Designing a nanobody against a ribonuclease P protein

The starting design is a nanobody modelled against the helices and C-terminal tail of the ribonuclease P protein component from Candidatus Saccharibacteria. None of these binders has been made or tested; all structures and outcomes are predictions.

Target: MLERRFRFHGQGGLRWLYRKGRSVSNQHMSLKYSRNASRVHSRFTVVVTKKVYKAAAKRNRIRRRVYEIVRRHWQQIEAPYDIALTVRDPLALVMPPEELSQAVLGLLASARLLKNQQVEGGLK

Starting nanobody: QVQLVESGGGLVQAGGSLRLSCAASGYNLSYYPLGWFRQAPGKEREGVAAMFDFFGKTLYADSVKGRFTISRDKGKNTVYLQMDSLKPEDTATYYCAAGLILPGRIKFAHWGQGTQVTVSS

The predicted pose of the binder on its target:
Amino acid sequence: MLERRFRFHGQGGLRWLYRKGRSVSNQHMSLKYSRNASRVHSRFTVVVTKKVYKAAAKRNRIRRRVYEIVRRHWQQIEAPYDIALTVRDPLALVMPPEELSQAVLGLLASARLLKNQQVEGGLK
Amino acid sequence: QVQLVESGGGLVQAGGSLRLSCAASGYNLSYYPLGWFRQAPGKEREGVAAMFDFFGKTLYADSVKGRFTISRDKGKNTVYLQMDSLKPEDTATYYCAAGLILPGRIKFAHWGQGTQVTVSS
């Protein structure tokens, strides 16, 4: 689970991020992000609304799955950014772990929020 | 069960063209870095082309630049290698691969069985 100090909550922060932030998306989720030079560390939130699942337990499971992916790659995520990942697809509850991880990380890469990645196999 | 299956290999004269295909089952290729590799007898496997849609990046080995093009069809879950102006040196077994984004690196971890390409003089 990602440490609480690297998560943020509250409508004010999200509203500002949605107004000023940049966006990338795929078929399952979208990412809003903005550089926040007043901070040293990035902050990350996962948004799952009742439109995806009414049951809170299912929404919380999706959040935990995504936060664990983010925690594992935290040192590779650029800082200092405010980042909100909104899950729109109910399949995120049951998607195979590798596939969910690649979908999340692919979005972060598209936003240029992953630090340099070395490509194995001899290609430069 | 996840599988990558290459097809489209064969015998072709120098200067000719082939199009390789790689069909995936059990994976959605949209979430993976994609690559083509080749191995000639007695040589180490070498990267030929890679596609990283989410980085907006395509890489080619110097030996194939301008002659080979990697592409994909998201609707068919298939990746392609268009090979033009083929040379005898391109003779090899060609492998399709899917990469994993890992902390600090991209590793090609899912591999097909290979398809043979033979370019005659």

Numbering runs sequentially along each chain, not by an antibody scheme, and residues are the binder's unless marked as the target's. In CDR1, Y31 and Y32 lie against the helix bearing target E98 and Q102. In CDR2, F54 and F55 meet it farther along, around target A109. CDR3 touches the same helix, then pairs its backbone with the tail at target Q118 and E120. Each trial is compared with the baseline, the best design so far.

Problem 1. Is the variant with L100N and R105L a weaker or stronger partner for the target?

Solution. Much weaker, by prediction. L100 rests against target E98 and Q102, which the polar asparagine only grazes. Leucine at 105 keeps the backbone hydrogen bond to target Q117 but cannot form arginine's salt bridge with target E120. Either loss could matter.

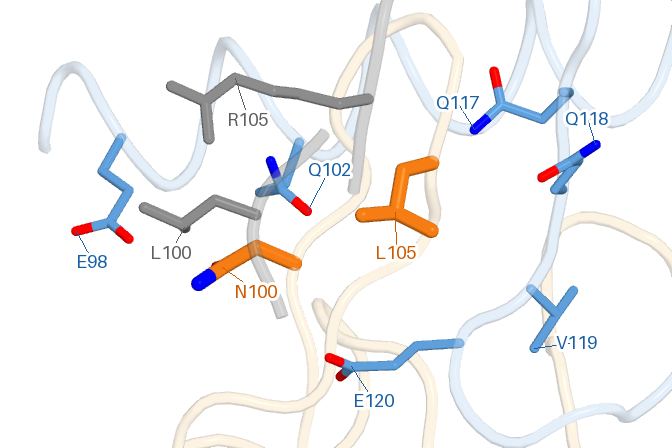
L100N and R105L near target E98, Q102 and E120, with old side chains gray, new ones orange and target residues blue. Throughout, dashed lines are the polar contacts of just the one model drawn; a bond that most other predictions lack is treated as absent in the text.

Problem 2. What do G104N and H110V do to the strength of the complex?

Solution. They weaken it greatly in the model. Position 104 keeps its backbone bond to target Q118 but loses the one to target Q117. Valine cannot replace the hydrogen bond from H110 to target E98, and Y32 loses its bond to that glutamate too.

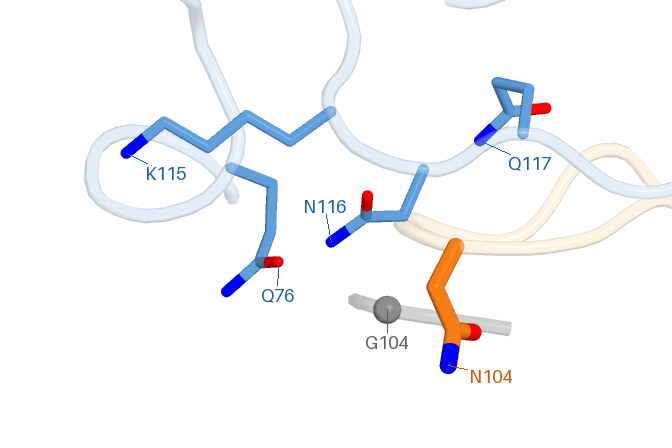
G104N beside target Q76, K115, N116 and Q117.

Problem 3. What verdict would you give F54I for binding the target?

Solution. Unfavourable; predicted binding goes down. F54 lies over target G106, A109 and S110. Isoleucine keeps the backbone pairing with target S110 but loses the packing and further hydrogen bonding there. A side chain that branches next to the backbone may fit awkwardly against this helix.

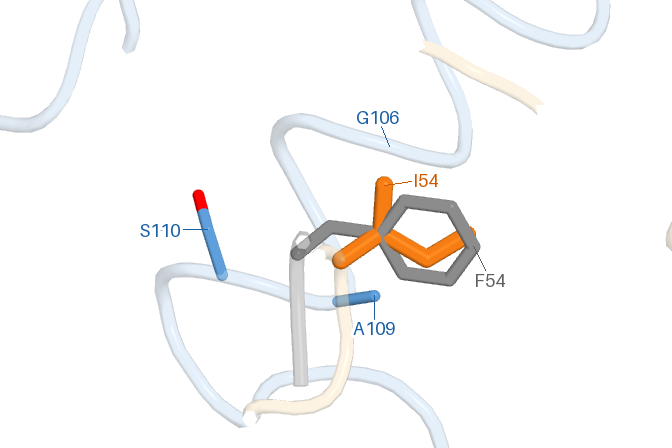
F54I against target G106, A109 and S110.

Problem 4. Would you expect F54I with G104R to loosen this binder's hold?

Solution. Yes, the modelled hold loosens. I54 still touches target G106 and A109 but lets go of target S110. Arginine at 104, like asparagine, loses the backbone bond to target Q117, suggesting that glycine's flexibility helps that bond form.

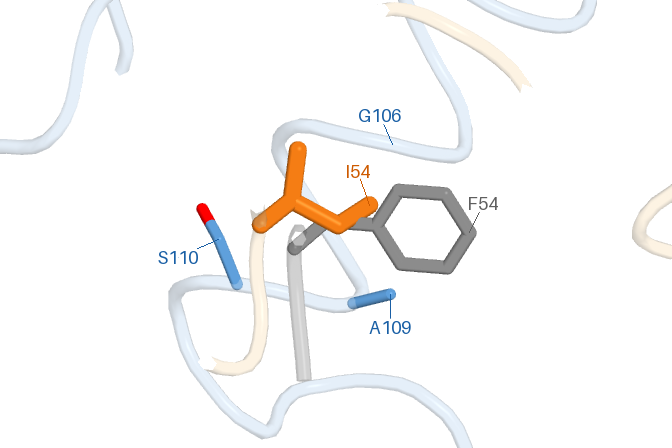
F54I with target G106, A109 and S110 alongside.

Problem 5. Determine whether binding rises after F54I and L102I.

Solution. No, it is predicted to fall. I54 retains backbone pairing with target S110, but its packing shrinks to target G106. Position 102 only brushes the target with either side chain, although nearby G104 loses its bond to target Q117.

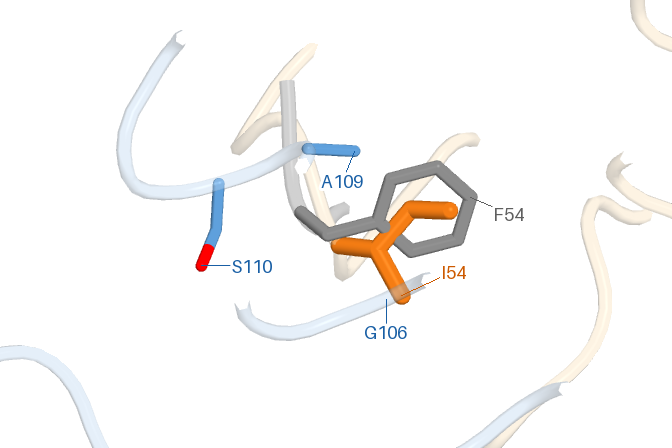
F54I facing target G106, A109 and S110.

Problem 6. Is binding better after K107Y, or not?

Solution. Not. It is predicted to be worse. K107 lies against target E120, while tyrosine scarcely reaches it. A positive charge probably suits this acidic neighbour even without a salt bridge.

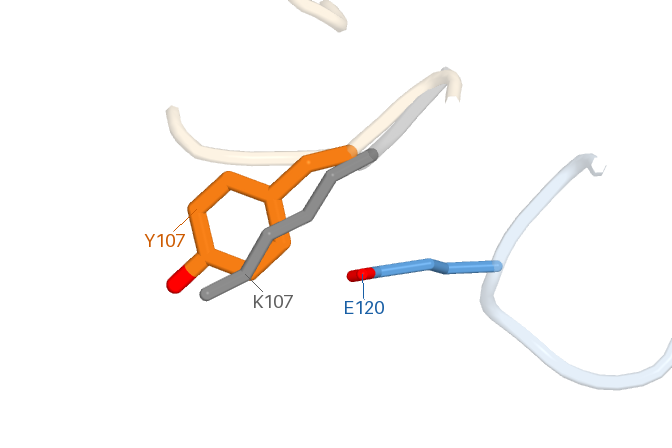
K107Y beside target E120.

Problem 7. Do I101N and R105A make a weaker or stronger partner?

Solution. A far weaker one, the model suggests. Like isoleucine, N101 touches target L105, and it adds a hydrogen bond to target Q102, but it puts a polar group against a hydrophobic leucine. A105 gives up the salt bridge to target E120 and the backbone bond to target Q117. Both changes may contribute.

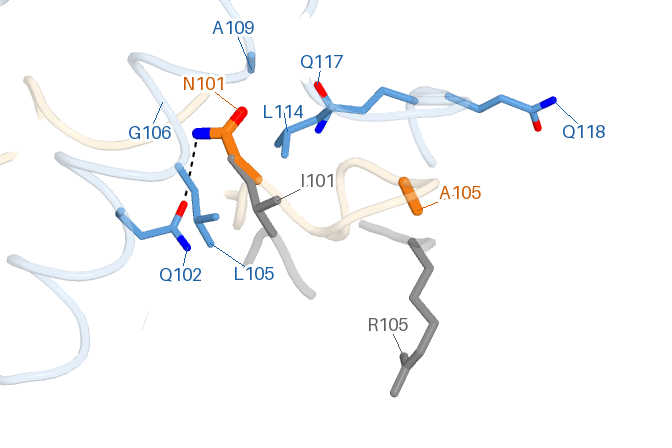
I101N and R105A among target Q102, L105, Q117 and Q118.

Problem 8. What does Y32H do to the strength of the complex?

Solution. Nothing notable is predicted. Histidine trades tyrosine's hydrogen bond to target E98 for one to target E99 and stays against target Q102. The exchange seems even, and the baseline keeps Y32.

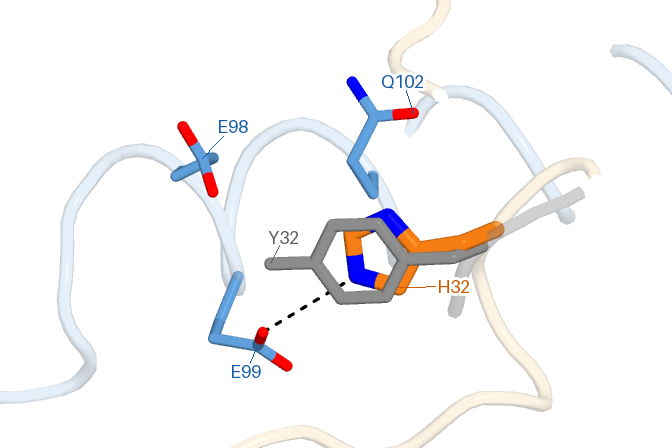
Y32H near target E98, E99 and Q102.

Problem 9. What verdict would you give S30N with Y32F?

Solution. Favourable; computed binding goes up, and both changes enter the baseline. Position 30 has no lasting target contact before or after. Without tyrosine's hydroxyl, F32 loses the bond to target E98 but remains against target Q102. Meanwhile Y27 settles against target E98, and N28 gains a backbone hydrogen bond to target E99. CDR1 may sit better overall, though neither change can be credited alone.

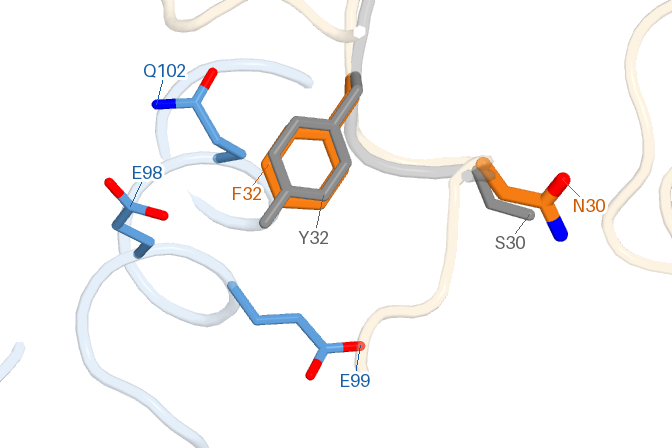
S30N and Y32F with target E98, E99 and Q102.

Problem 10. Would you expect Y31I and I101V to loosen the hold?

Solution. Yes, the predicted hold loosens sharply. Y31 hydrogen-bonds to target Q27 and H28 and leans on the helix, whereas isoleucine only skims target N26 and Q102. The shorter V101 keeps its contact with target L105 and its backbone bond to target Q102, but no longer packs against that glutamine. The two effects cannot be separated here.

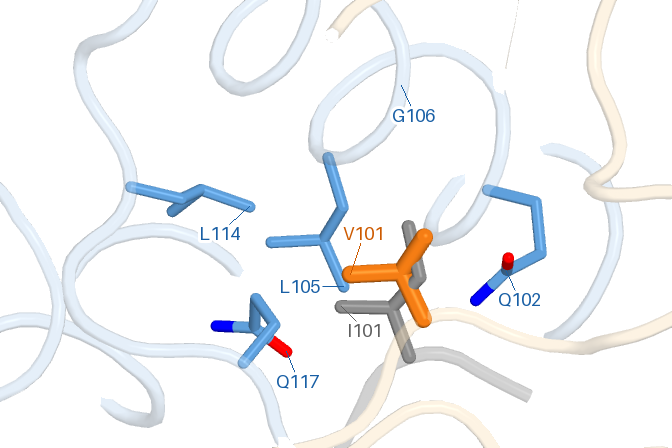
I101V near target Q102, L105 and G106.

Problem 11. Determine whether binding rises after L59D and L102H.

Solution. No, it falls steeply in the model. L59 lies along target L123 and K124; aspartate replaces that packing with a hydrogen bond to the backbone of target K124. Position 102 stays marginal, near target H73 and Q117. Making two hydrophobic sites polar may be costly, but these contacts hardly explain so large a drop.

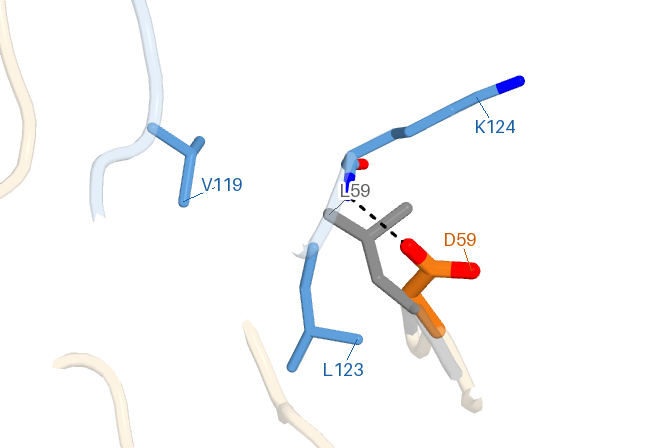
L59D beside target V119, L123 and K124.

Problem 12. Is binding better after Y31N, or not?

Solution. Better, by prediction, and N31 joins the baseline. Asparagine keeps contact with target Q102 and A103 while giving up tyrosine's other contacts, including the hydrogen bonds to target Q27 and H28. A small polar residue may fit more easily here, but the contacts alone do not account for the gain.

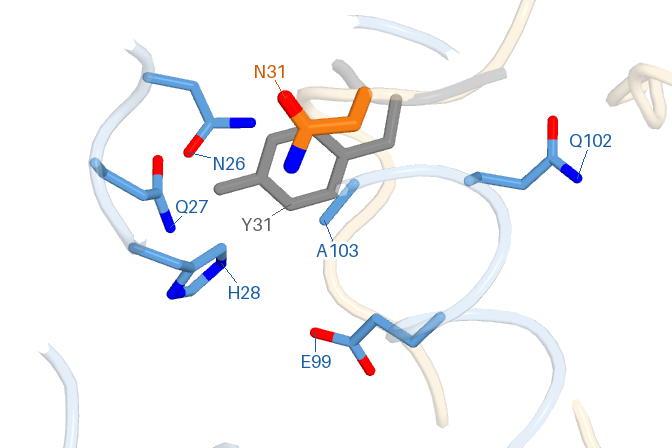
Y31N among target Q27, H28, Q102 and A103.

Problem 13. Is the F55K variant a weaker or stronger partner?

Solution. Weaker, the prediction says. F55 covers target A109, while lysine finds no stable partner. Alanine's methyl group probably offers more to a hydrophobic ring than to a flexible, charged chain.

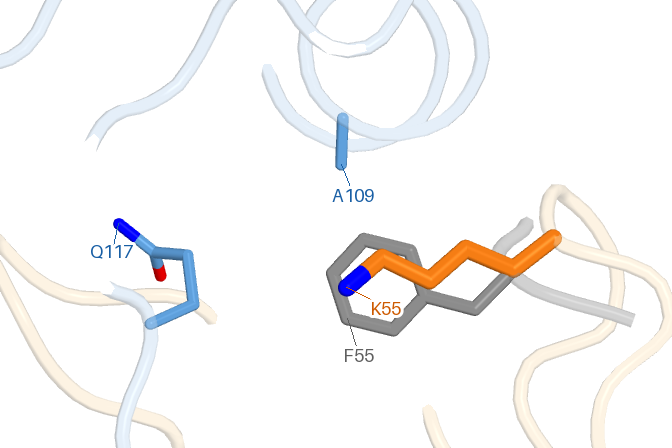
F55K near target A109 and Q117.

Problem 14. What do P33T and F55W do to the strength of the complex?

Solution. They are expected to weaken it. Tryptophan keeps the contact with target A109 and also reaches target Q117. Threonine loses proline's faint touch on target Q102, and I101 stops packing there, although N31 gains hydrogen bonds to target H28 and E99. Proline may brace CDR1, or tryptophan may be too bulky.

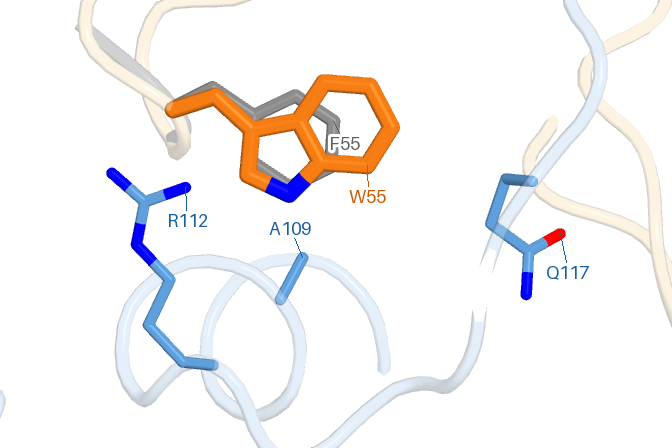
F55W beside target A109, R112 and Q117.

Problem 15. What verdict would you give D53E with F54A?

Solution. Favourable; predicted binding goes up, and both changes carry forward. Neither acid at 53 steadily touches the target. In this baseline, F54 rests on target G106 and A109; alanine keeps the former and restores backbone pairing with target S110. A small side chain may let the backbones approach, though D53E could also contribute.

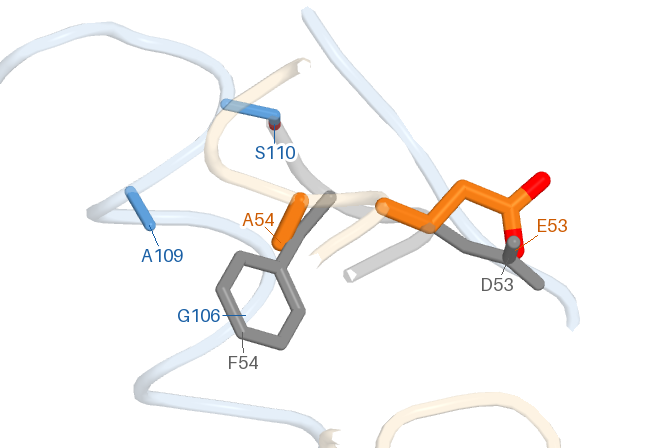
D53E and F54A with target G106, A109 and S110.

Problem 16. Would you expect H110D to loosen the hold?

Solution. Yes, the computed hold loosens greatly. H110 hydrogen-bonds to target E98, and aspartate loses that contact. Its negative charge is probably also repelled by the glutamate.

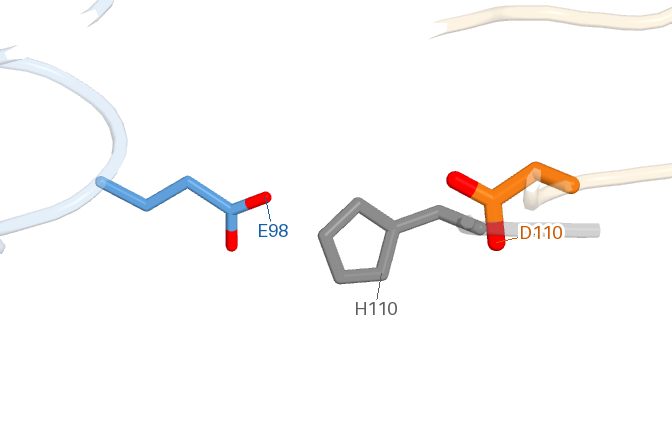
H110D opposite target E98.

Problem 17. Determine whether binding rises after L59R.

Solution. No, predicted binding stays about flat, and L59 remains. In this baseline the leucine has no persistent target contact, and arginine merely brushes target L123 and K124, so little seems gained or lost.

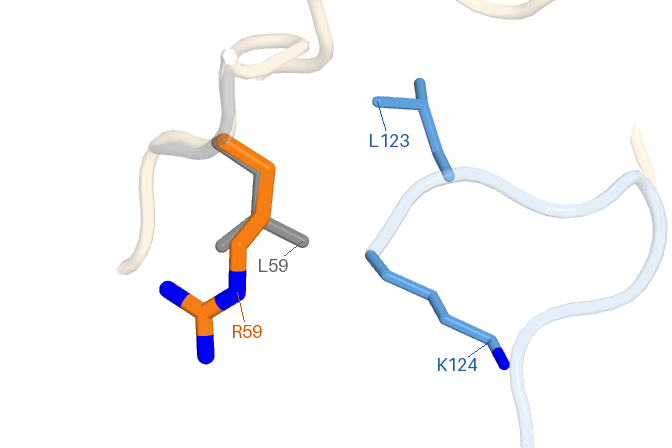
L59R near target L123 and K124.

Problem 18. Is binding better after F52S, or not?

Solution. Not. It is modelled as worse. Serine loses the ring's hydrophobic contact with target V119. Despite new contacts elsewhere, A54 also parts from target G106 and S110, and F55 from target A109, suggesting that F52 helps position CDR2.

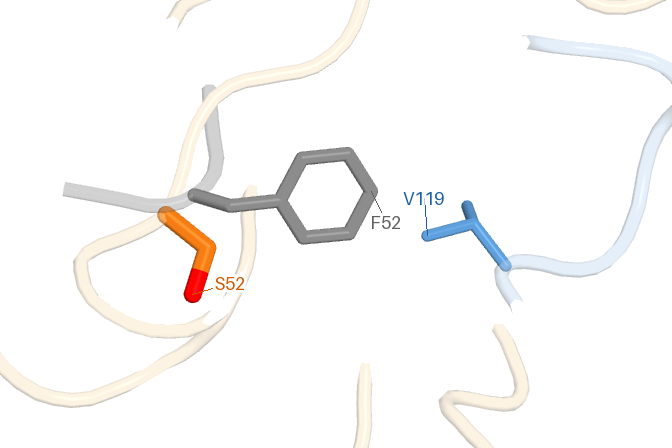
F52S beside target V119.

The best design overall carries S30N, Y31N, Y32F, D53E and F54A. It is predicted to bind far better than the start, with a confidently modelled interface.

Final nanobody: QVQLVESGGGLVQAGGSLRLSCAASGYNLNNFPLGWFRQAPGKEREGVAAMFEAFGKTLYADSVKGRFTISRDKGKNTVYLQMDSLKPEDTATYYCAAGLILPGRIKFAHWGQGTQVTVSS

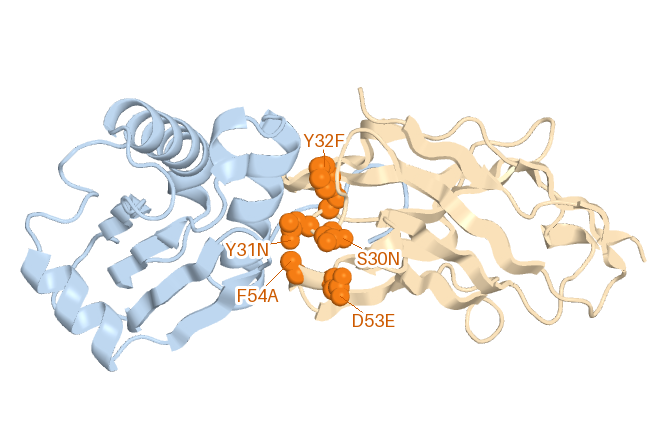
The whole final complex, with the target pale blue, the binder pale orange and side chains that differ from the start as orange spheres.

Along the target's helix, the predictions favour a compact, polar N31 and a ring at 32 near target Q102, hydrophobic L100 and I101 over target E98, Q102 and L105, and H110 bonded to target E98. In CDR2, they favour a small A54, tried only together with E53, and phenylalanines at 52 and 55 for target V119 and A109. Along the tail, they favour backbone pairing through G104 and I106, with positive side chains at 105 and 107 near target E120.

The predictions argue against an acid at 110, isoleucine at 54, tyrosine at 107, and polar replacements for the rings at 52 and 55. The case for keeping L100, I101, G104 and R105 is less direct, because each is changed only alongside another residue.